# Redesigning a minibinder against an Anaeromyxobacter DUF2846 protein

Our target is a DUF2846 domain-containing protein from Anaeromyxobacter.

Target sequence: MRGVATRALGAALRASLLAAALAGAAAQAGEPAAGAPPAGGQARPRPPRATAAAEAARWHARHGHYFERNWGVDVVGVRRVSSGYMLRFNYRVVDPGRAAALTDRKVRPYLIDEATHTALAVPAMENVGELRQVAPLEPNRTYFMIFGNPGGLVRKGGHVTLVIGNFRAEGLVVD

Starting binder sequence: MKKMTEKELEALLKKFKKTAKEFVETFLKAKKIEDKNSEEAQDLQIKFYELLFQLQNMAVAFAIDGTFQKGMDVVDEVFD

A model of the two together, with the target as the first chain:
């Protein structure tokens, strides 16, 4: 006989799968958008090729001092993990007192895809916990939060806004 | 809407069962780790959610195909 923990996991899984199926079936039956736009397009000048890493470095150079001074963190960046189905945000604590605002358990972090305005959450499931580090804050230590990226919605080079209560970091470049 | 052939459905159910077993195994391995802040514990937790997303995607496919209960029968079998 399986233990009590695996029975609870099974019930949570069934509930999660039913919820996903209902959402997916409703989306399949949902109303289509208005008719397709007219055929035709304009040739746009292509921007110079830039890597996501180079753009992320420019973001850090432009904005990093603000977050260090005002929030006590070095915003390291956001990168794709798990073949793009998750996004990992890393931050290095400079001043634990100021950085504590990022760890308030009453405040749910969100990563907002700027192209679609879709809010991505830190995954949490009963009996497993969140993909959010809870260790005590120490100076010069790097911490993470991981957000679900269903369907690989946000791709390399995409732009996201991180929101944690009053903490707001716009234009983060996904690597 | 595209319906799966019987062969395609059988293949998907087989993959779904394997994924569900891996999901349970990953959960149990993660529970055994004493240091929840270790890289090993974090890697297992990430894999756990990766498997959950895969199971959810397959469950949506079952629902669109009209075979959702067959998917849930597999879950019952794995957690029996």
């Amino acid at each position: 006989m399986r233990g009590v923990a695996t029975r609870a996991l099974g019930a949570a899984l069934r509930a999660s799968l039913l919820a996903a199926a209902l959402a997916g079936a409703a989306a399949q039956a949902g109303e289509p958008a208005a008719g397709a736009p007219p055929a035709g397009g304009q040739a746009r000048p292509r921007p110079p090729r830039a890597t996501a890493a180079a753009e992320a470095a420019r973001w850090h150079a432009r904005h990093g001092h603000y977050f260090e001074r005002n929030w006590g963190v070095d915003v390291v960046g956001v990168r794709r993990v798990s073949s793009g189905y998750m996004l990992r945000f890393n931050y290095r604590v400079v001043d634990p007192g100021r950085a504590a605002a990022l760890t308030d358990r009453k405040v749910r972090p969100y990563l907002i895809d700027e192209a679609t305005h879709t809010a991505l959450a830190v995954p949490a499931m009963e009996n497993v916990g969140e993909l959010r580090q809870v260790a005590p804050l120490e100076p010069n230590r790097t911490y993470f939060m991981i957000f679900g990226n269903p369907g690989g919605l946000v791709r390399k080079g995409g732009h996201v806004t991180l929101v944690i209560g009053n903490f707001r970091a716009e234009g983060l470049v996904v690597d | 809407m595209k319906k799966m052939t019987e062969k395609e459905l059988e293949a998907l159910l087989k993959k779904f069962k394997k994924t569900a077993k891996e999901f349970v195994e990953t959960f149990l391995k993660a529970k055994k780790i004493e240091d929840k802040n270790s890289e090993e514990a974090q890697d297992l937790q990430i894999k756990f959610y990766e498997l959950l997303f895969q199971l959810q995607n397959m469950a949506v496919a079952f629902a669109i195909d009209g075979t959702f209960q067959k998917g849930m029968d597999v879950v019952d079998e794995v957690f029996d």

Every structure and every effect on binding here comes from computation, not from experiment.

Step 1. We begin with A59M and F79L. In the starting binder, our first reference, A59 touches target L17, and F79 lies against target L9, G10 and L13. The variant's predicted grip is no tighter or looser than before, so the reference stays. M59 still meets L17, while L79 reaches only G10; the contacts do not explain why that loss is tolerated.

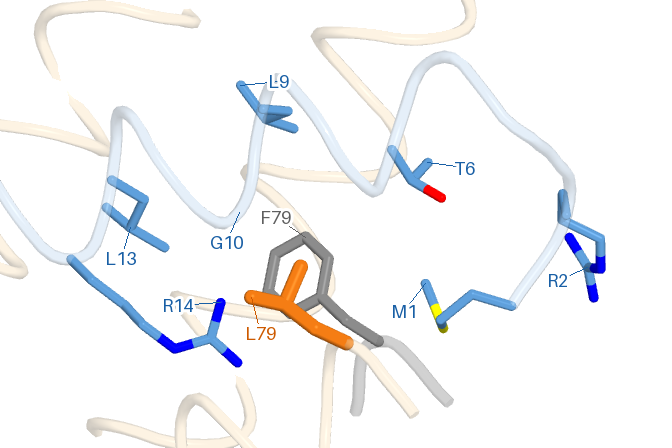
F79L beside target L9, G10 and L13, with the old side chain gray, the new one orange and target residues blue. Only one of the repeated predictions is pictured each time, with dashes for its possible hydrogen bonds; the description keeps to bonds found in a majority of the models.

Step 2. Next come I64Y and F68Y. Binder I64 touches target Q28, and F68 covers target L17, L18 and A21. The variant is predicted to perform better than the reference, and replaces it. Y64 has no steady partner in this model, while Y68 keeps A21 and hydrogen-bonds to the L18 backbone. That bond plausibly helps, though the two substitutions are not tested separately.

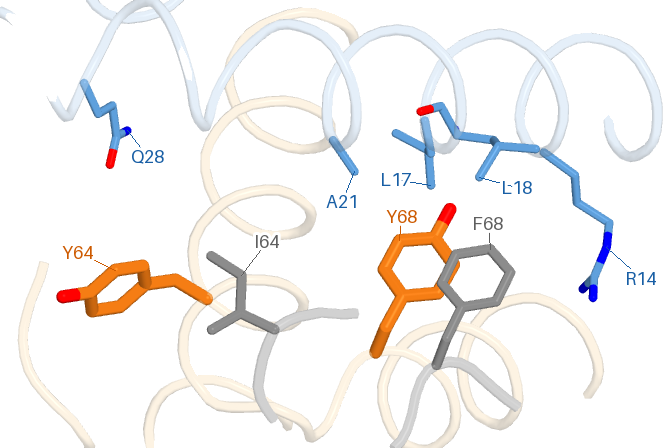
F68Y and I64Y with target L17, L18, A21 and Q28.

Step 3. Now take F27M and L55F. Binder F27 rests on target A5, L9 and V128, and L55 on target L13. With this pair, the modelled hold loosens sharply, and we keep neither. No reliable pose emerges, so we can only suspect that a lost ring or added bulk upsets the hydrophobic fit.

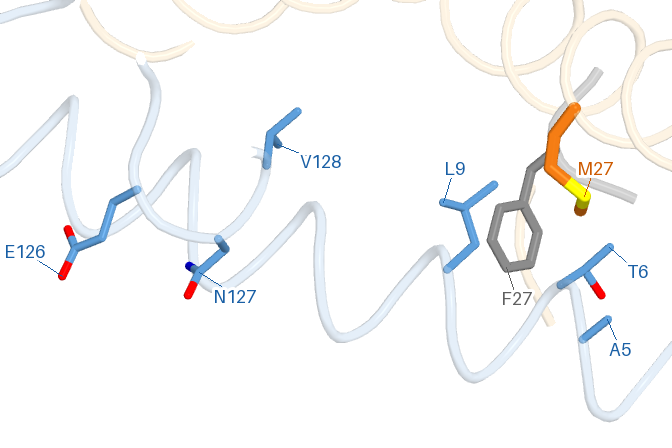
F27M near target A5, L9 and V128.

Step 4. We try F48H and E50F. Binder F48 sits among target L9, M125 and V128, while E50 touches target S82 and M86. Relative to the reference, the pair makes the predicted interaction far weaker, and is dropped. The binder cannot be placed with confidence. A polar histidine in such greasy surroundings is one possible cause.

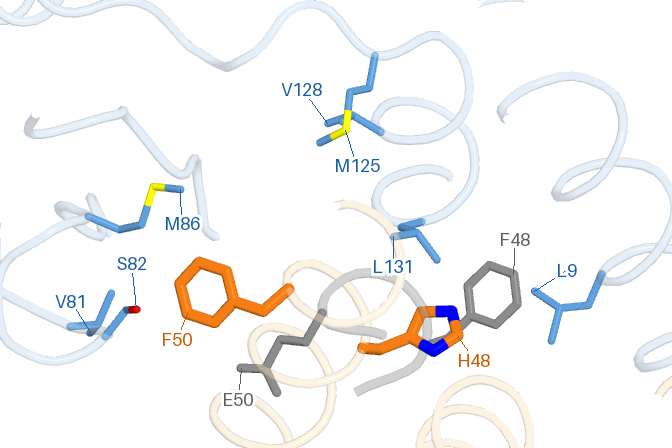
F48H and E50F with target L9, S82, M86, M125 and V128.

Step 5. Consider Y49F and F53R. Binder Y49 lies along the target loop from P123 to L131, hydrogen-bonding to the M125 and G129 backbones; F53 touches target Y85. Modelled in complex, the variant is seemingly a stronger binder, and becomes the reference. F49 gives up those bonds but adds target M86, and R53 stays on Y85. Elsewhere, binder D35 forms a salt bridge with target R141, and binder E50 a hydrogen bond with target S82, so the gain may reflect a broader resettling.

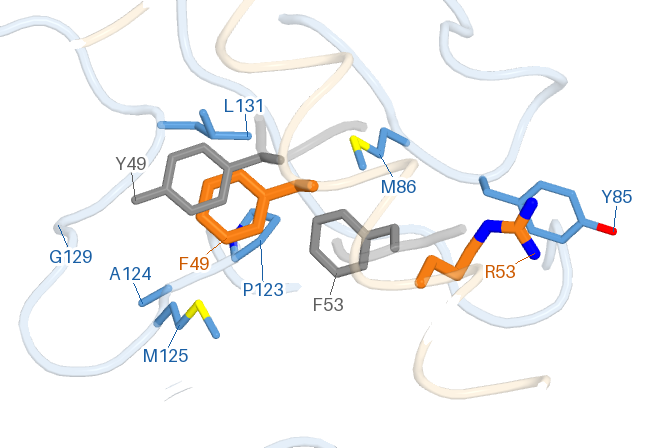
Y49F and F53R with target Y85, M86, P123 and M125.

Step 6. Here we make D35L and Y68R. Binder D35 pairs with target R141, and Y68 touches target L18 and A21, bonding to the L18 backbone. Interaction is expected to be strongly disfavoured, so the reference stands. L35 trades the salt bridge for contact with target V134, R68 bonds to the target's L17 backbone, and binder Q56 loses target S16, L17 and A20. These losses probably outweigh the replacements.

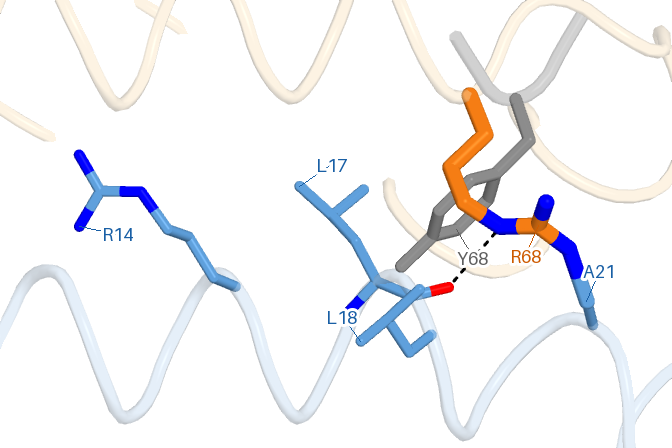
Y68R beside target L17, L18 and A21.

Step 7. We turn to N37V and Q45Y. Binder N37 touches target Q133 and Y143 and bonds to the T142 backbone; Q45 only grazes target E130, L131 and F144. The predicted grip is tighter than before, and both substitutions carry forward. V37 keeps Q133 and Y143 without the hydrogen bond, while Y45 settles against L131 and F144. Fuller hydrophobic contact is a likely reason.

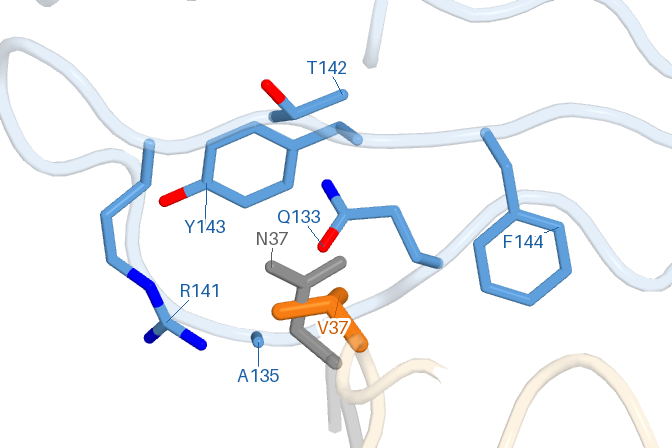
N37V near target Q133, T142 and Y143.

Step 8. This pair is F49V and A59Y. Binder F49 meets target M86, P123 and M125, and A59 meets target L17. In the prediction, the variant performs far worse than the reference and is set aside. There is no trustworthy pose to inspect. Valine may underfill the ring's place, or tyrosine may crowd the target helix.

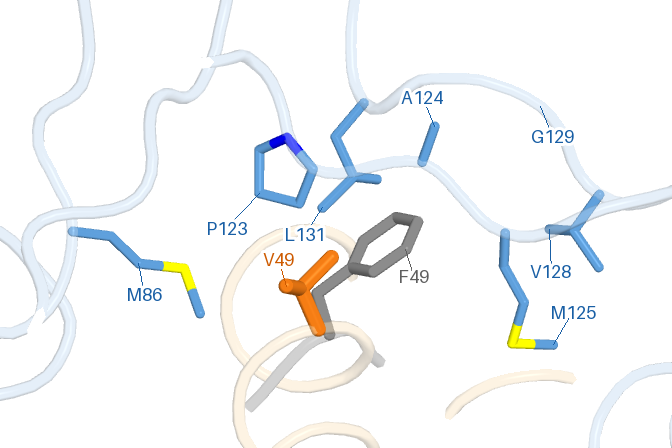
F49V among target M86, P123 and M125.

Step 9. Now come R53M and Y68F. Binder R53 leans on target Y85; Y68 touches target A21 and bonds to the L18 backbone. The computed hold loosens, so we retain the reference. M53 adds target M86, and F68 spreads over target L17, L18 and A21 without the hydrogen bond. Extra nonpolar contact apparently fails to make up for the hydroxyl, the charge, or both.

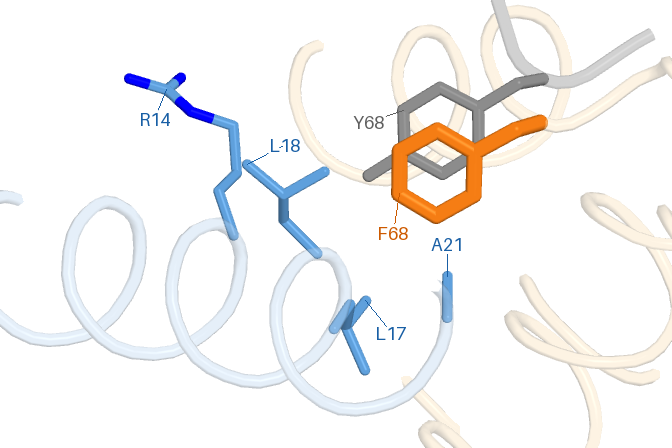
Y68F alongside target L17, L18 and A21.

Step 10. Take F27E and Q42Y. Binder F27 contacts target L9 and V128, while Q42 bonds to target R88 and touches F144. These substitutions make the predicted interaction much weaker, and neither stays. The model finds no dependable arrangement. Burying a charge among hydrophobic residues could be costly, as could disturbing the bond to R88.

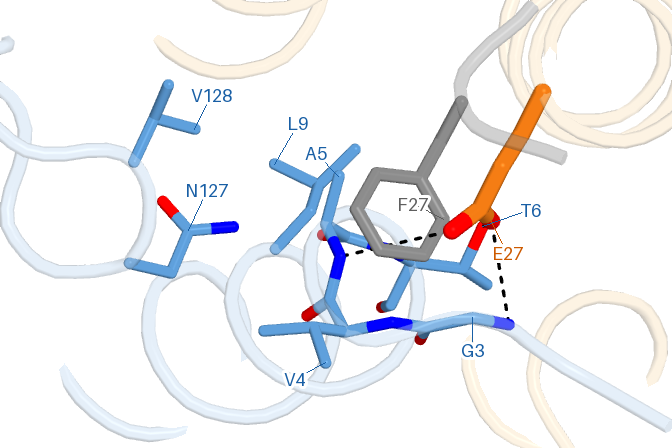
F27E with target A5, L9 and V128.

Step 11. Next are F23L and I46Y. Binder F23 spans target L9, L13 and M125, and I46 touches target V81 and I146. As modelled, the variant seems a far weaker binder and is discarded. Y46 keeps its neighbours and adds a hydrogen bond to target R88, but L23 retains only L13. Losing a link between the target's helix and loop may be the larger effect.

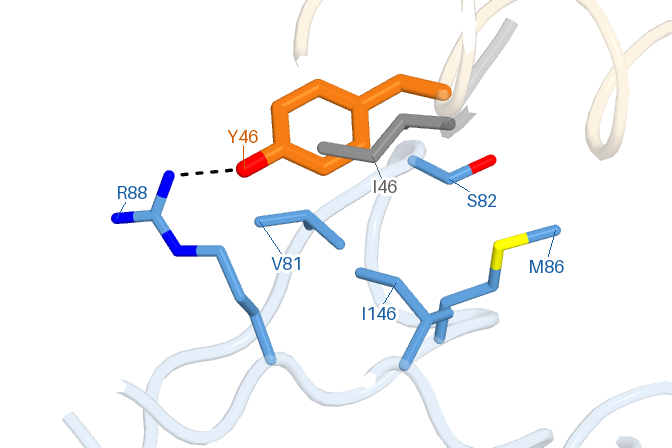
I46Y beside target V81, R88 and I146.

Step 12. We try E50W and V60P. Binder E50 hydrogen-bonds to target S82, and V60 rests on target A20. Interaction is predicted to be heavily disfavoured, leaving the reference in place. W50 merely brushes target S82 and M86, while P60 shifts to target A21 and G24. The missing bond may matter, and proline probably strains the helix; nearby, binder Y64 loses a bond to the target's G24 backbone.

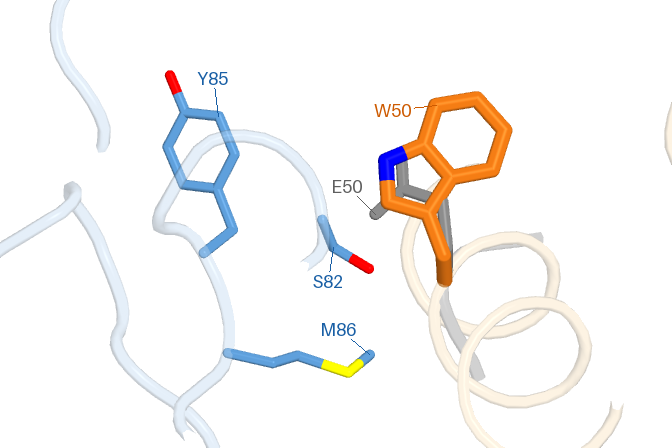
E50W near target S82, Y85 and M86.

Step 13. F49Y and R53F restore two starting residues. Binder F49 touches target M86, P123 and M125, and R53 touches target Y85. The predicted grip is far looser than before, so neither is kept. Both rings now sit on M86 and P123, giving up M125 and Y85, and binder D35 loses its salt bridge to target R141. This mirrors step 5, suggesting that the pair influences how the whole binder sits.

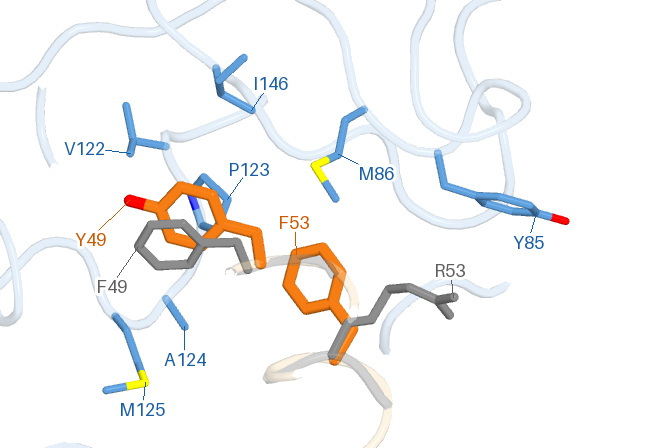
F49Y and R53F with target Y85, M86, P123 and M125.

Step 14. Consider R53W and D76Q. Binder R53 lies against target Y85, and D76 forms a salt bridge with target R14. The variant is computed to perform much worse than the reference, and is dropped. Its pose is uncertain, but tryptophan may fit poorly, and neutral glutamine cannot preserve the charge pair.

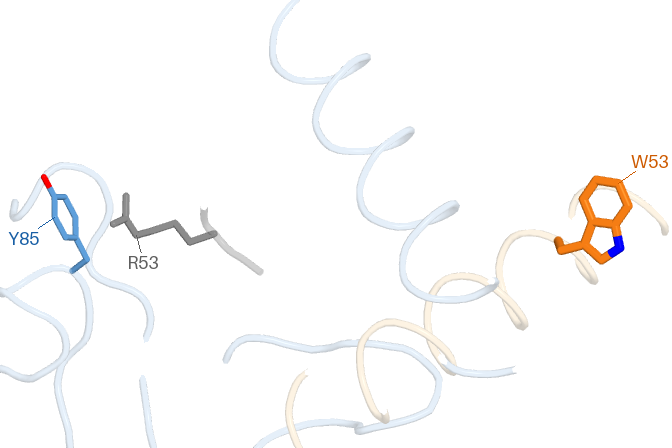
R53W beside target Y85, with the variant laid onto the reference's pose.

Step 15. Now we make E50D and V60A, where binder E50 bonds to target S82 and V60 touches target A20. The modelled hold loosens greatly, and the reference stays. D50 still bonds to S82, but A60 scarcely reaches target A20 and A21, and binder Y64 again loses its bond to target G24. That casts suspicion on position 60 without isolating it.

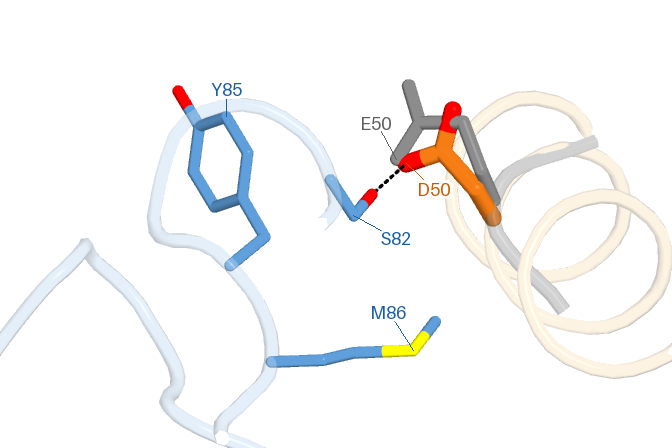
E50D with target S82, Y85 and M86.

Step 16. Here the substitutions are D43Q and E50T. Binder D43 has no steady partner, and E50 bonds to target S82. The pair makes the predicted interaction stronger, giving us a new reference. Q43 just grazes target R88, T50 keeps the S82 bond, and binder V60 and Y68 gain target G24 and L18, respectively. Shedding two negative charges may help, though the contacts offer no clear cause.

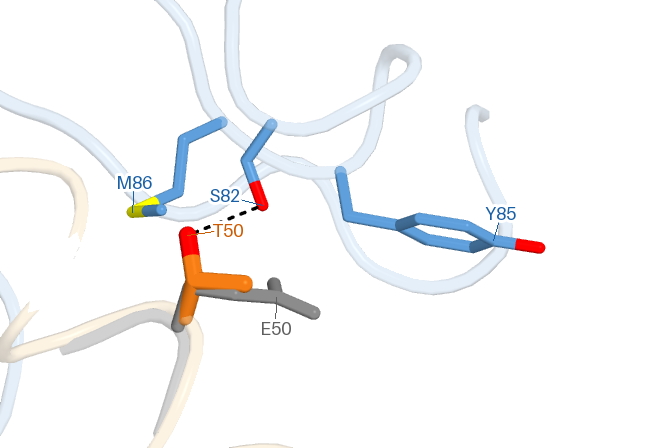
E50T alongside target S82, Y85 and M86.

Step 17. We move to L28E and K31H. Binder L28 lightly touches target T6, and K31 forms a salt bridge with target E130. In the model, the variant seems no different as a binder, so the reference holds. E28 pairs with target R2, and H31 bonds to the target's G129 backbone. One salt bridge may simply offset the loss of another.

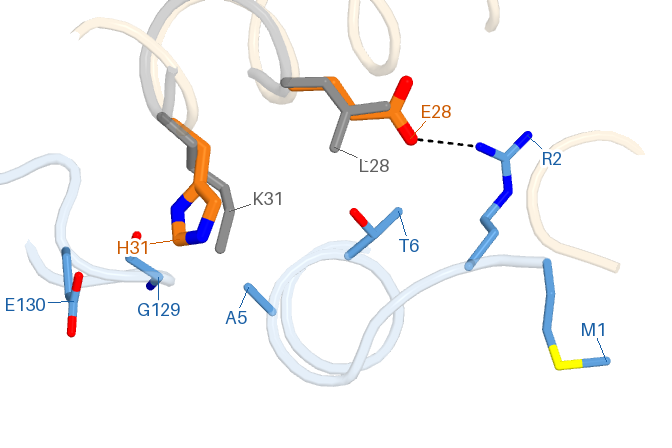
K31H and L28E with target R2, T6, G129 and E130.

Step 18. Take F16K and D76E. Binder F16 rests on target L17, and D76 pairs with target R14. Interaction is expected to be strongly disfavoured, and neither substitution is adopted. No convincing pose is found. Lysine probably suits the hydrophobic site poorly, and glutamate, although still negative, may alter the salt bridge's geometry.

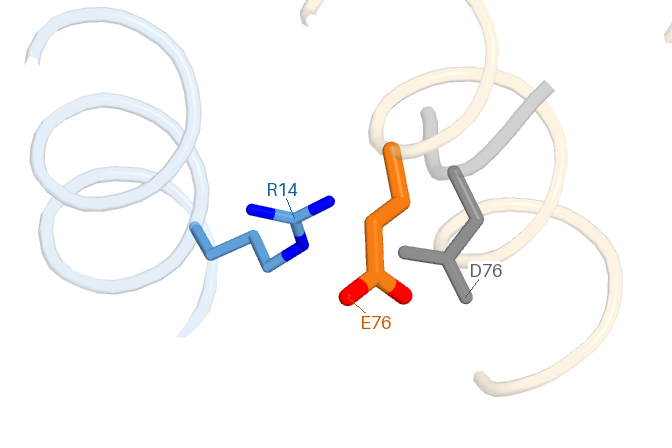
D76E near target R14, with the variant superimposed on the reference's pose.

The best design is therefore the one from step 16. It carries N37V, D43Q, Q45Y, Y49F, E50T, F53R, I64Y and F68Y, and is predicted to bind far better than the start, with a confidently modelled interface.

Final binder sequence: MKKMTEKELEALLKKFKKTAKEFVETFLKAKKIEDKVSEEAQQLYIKFFTLLRQLQNMAVAFAYDGTYQKGMDVVDEVFD

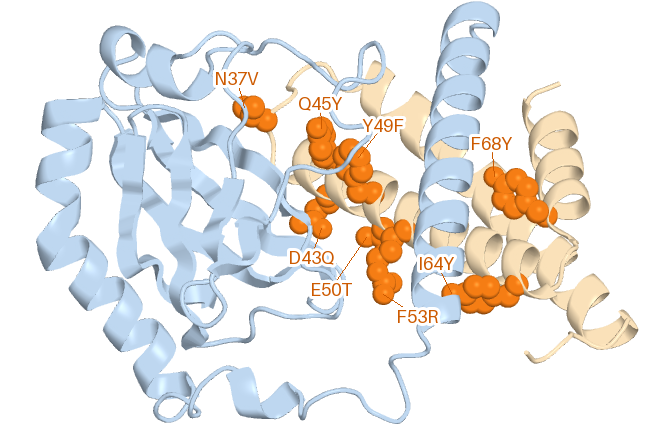
The whole final complex, with the target pale blue, the binder pale orange and side chains that differ from the start as orange spheres.

So what does this target want? Our substitutions come in pairs, so individual preferences remain inferences. The predictions favour a broad hydrophobic face: binder phenylalanines at 16, 23, 27 and 48 covering target L9, L13, L17, M125 and L131, and another at 49 against target M86 and P123. They favour binder V37, Y45 and I46 on the target's strands, and V60 beside target A20, with tyrosines at 64 and 68 bonding to that helix's backbone.

Around this face, they favour binder R53 against target Y85, a small neutral hydrogen-bonding residue such as T50 at target S82, glutamine at 42 for target R88, and aspartates at 35 and 76 for target R141 and R14. They argue against shrinking the central rings or making them polar, removing those salt bridges, placing large aromatics at 50 or 53, and putting proline or alanine at 60.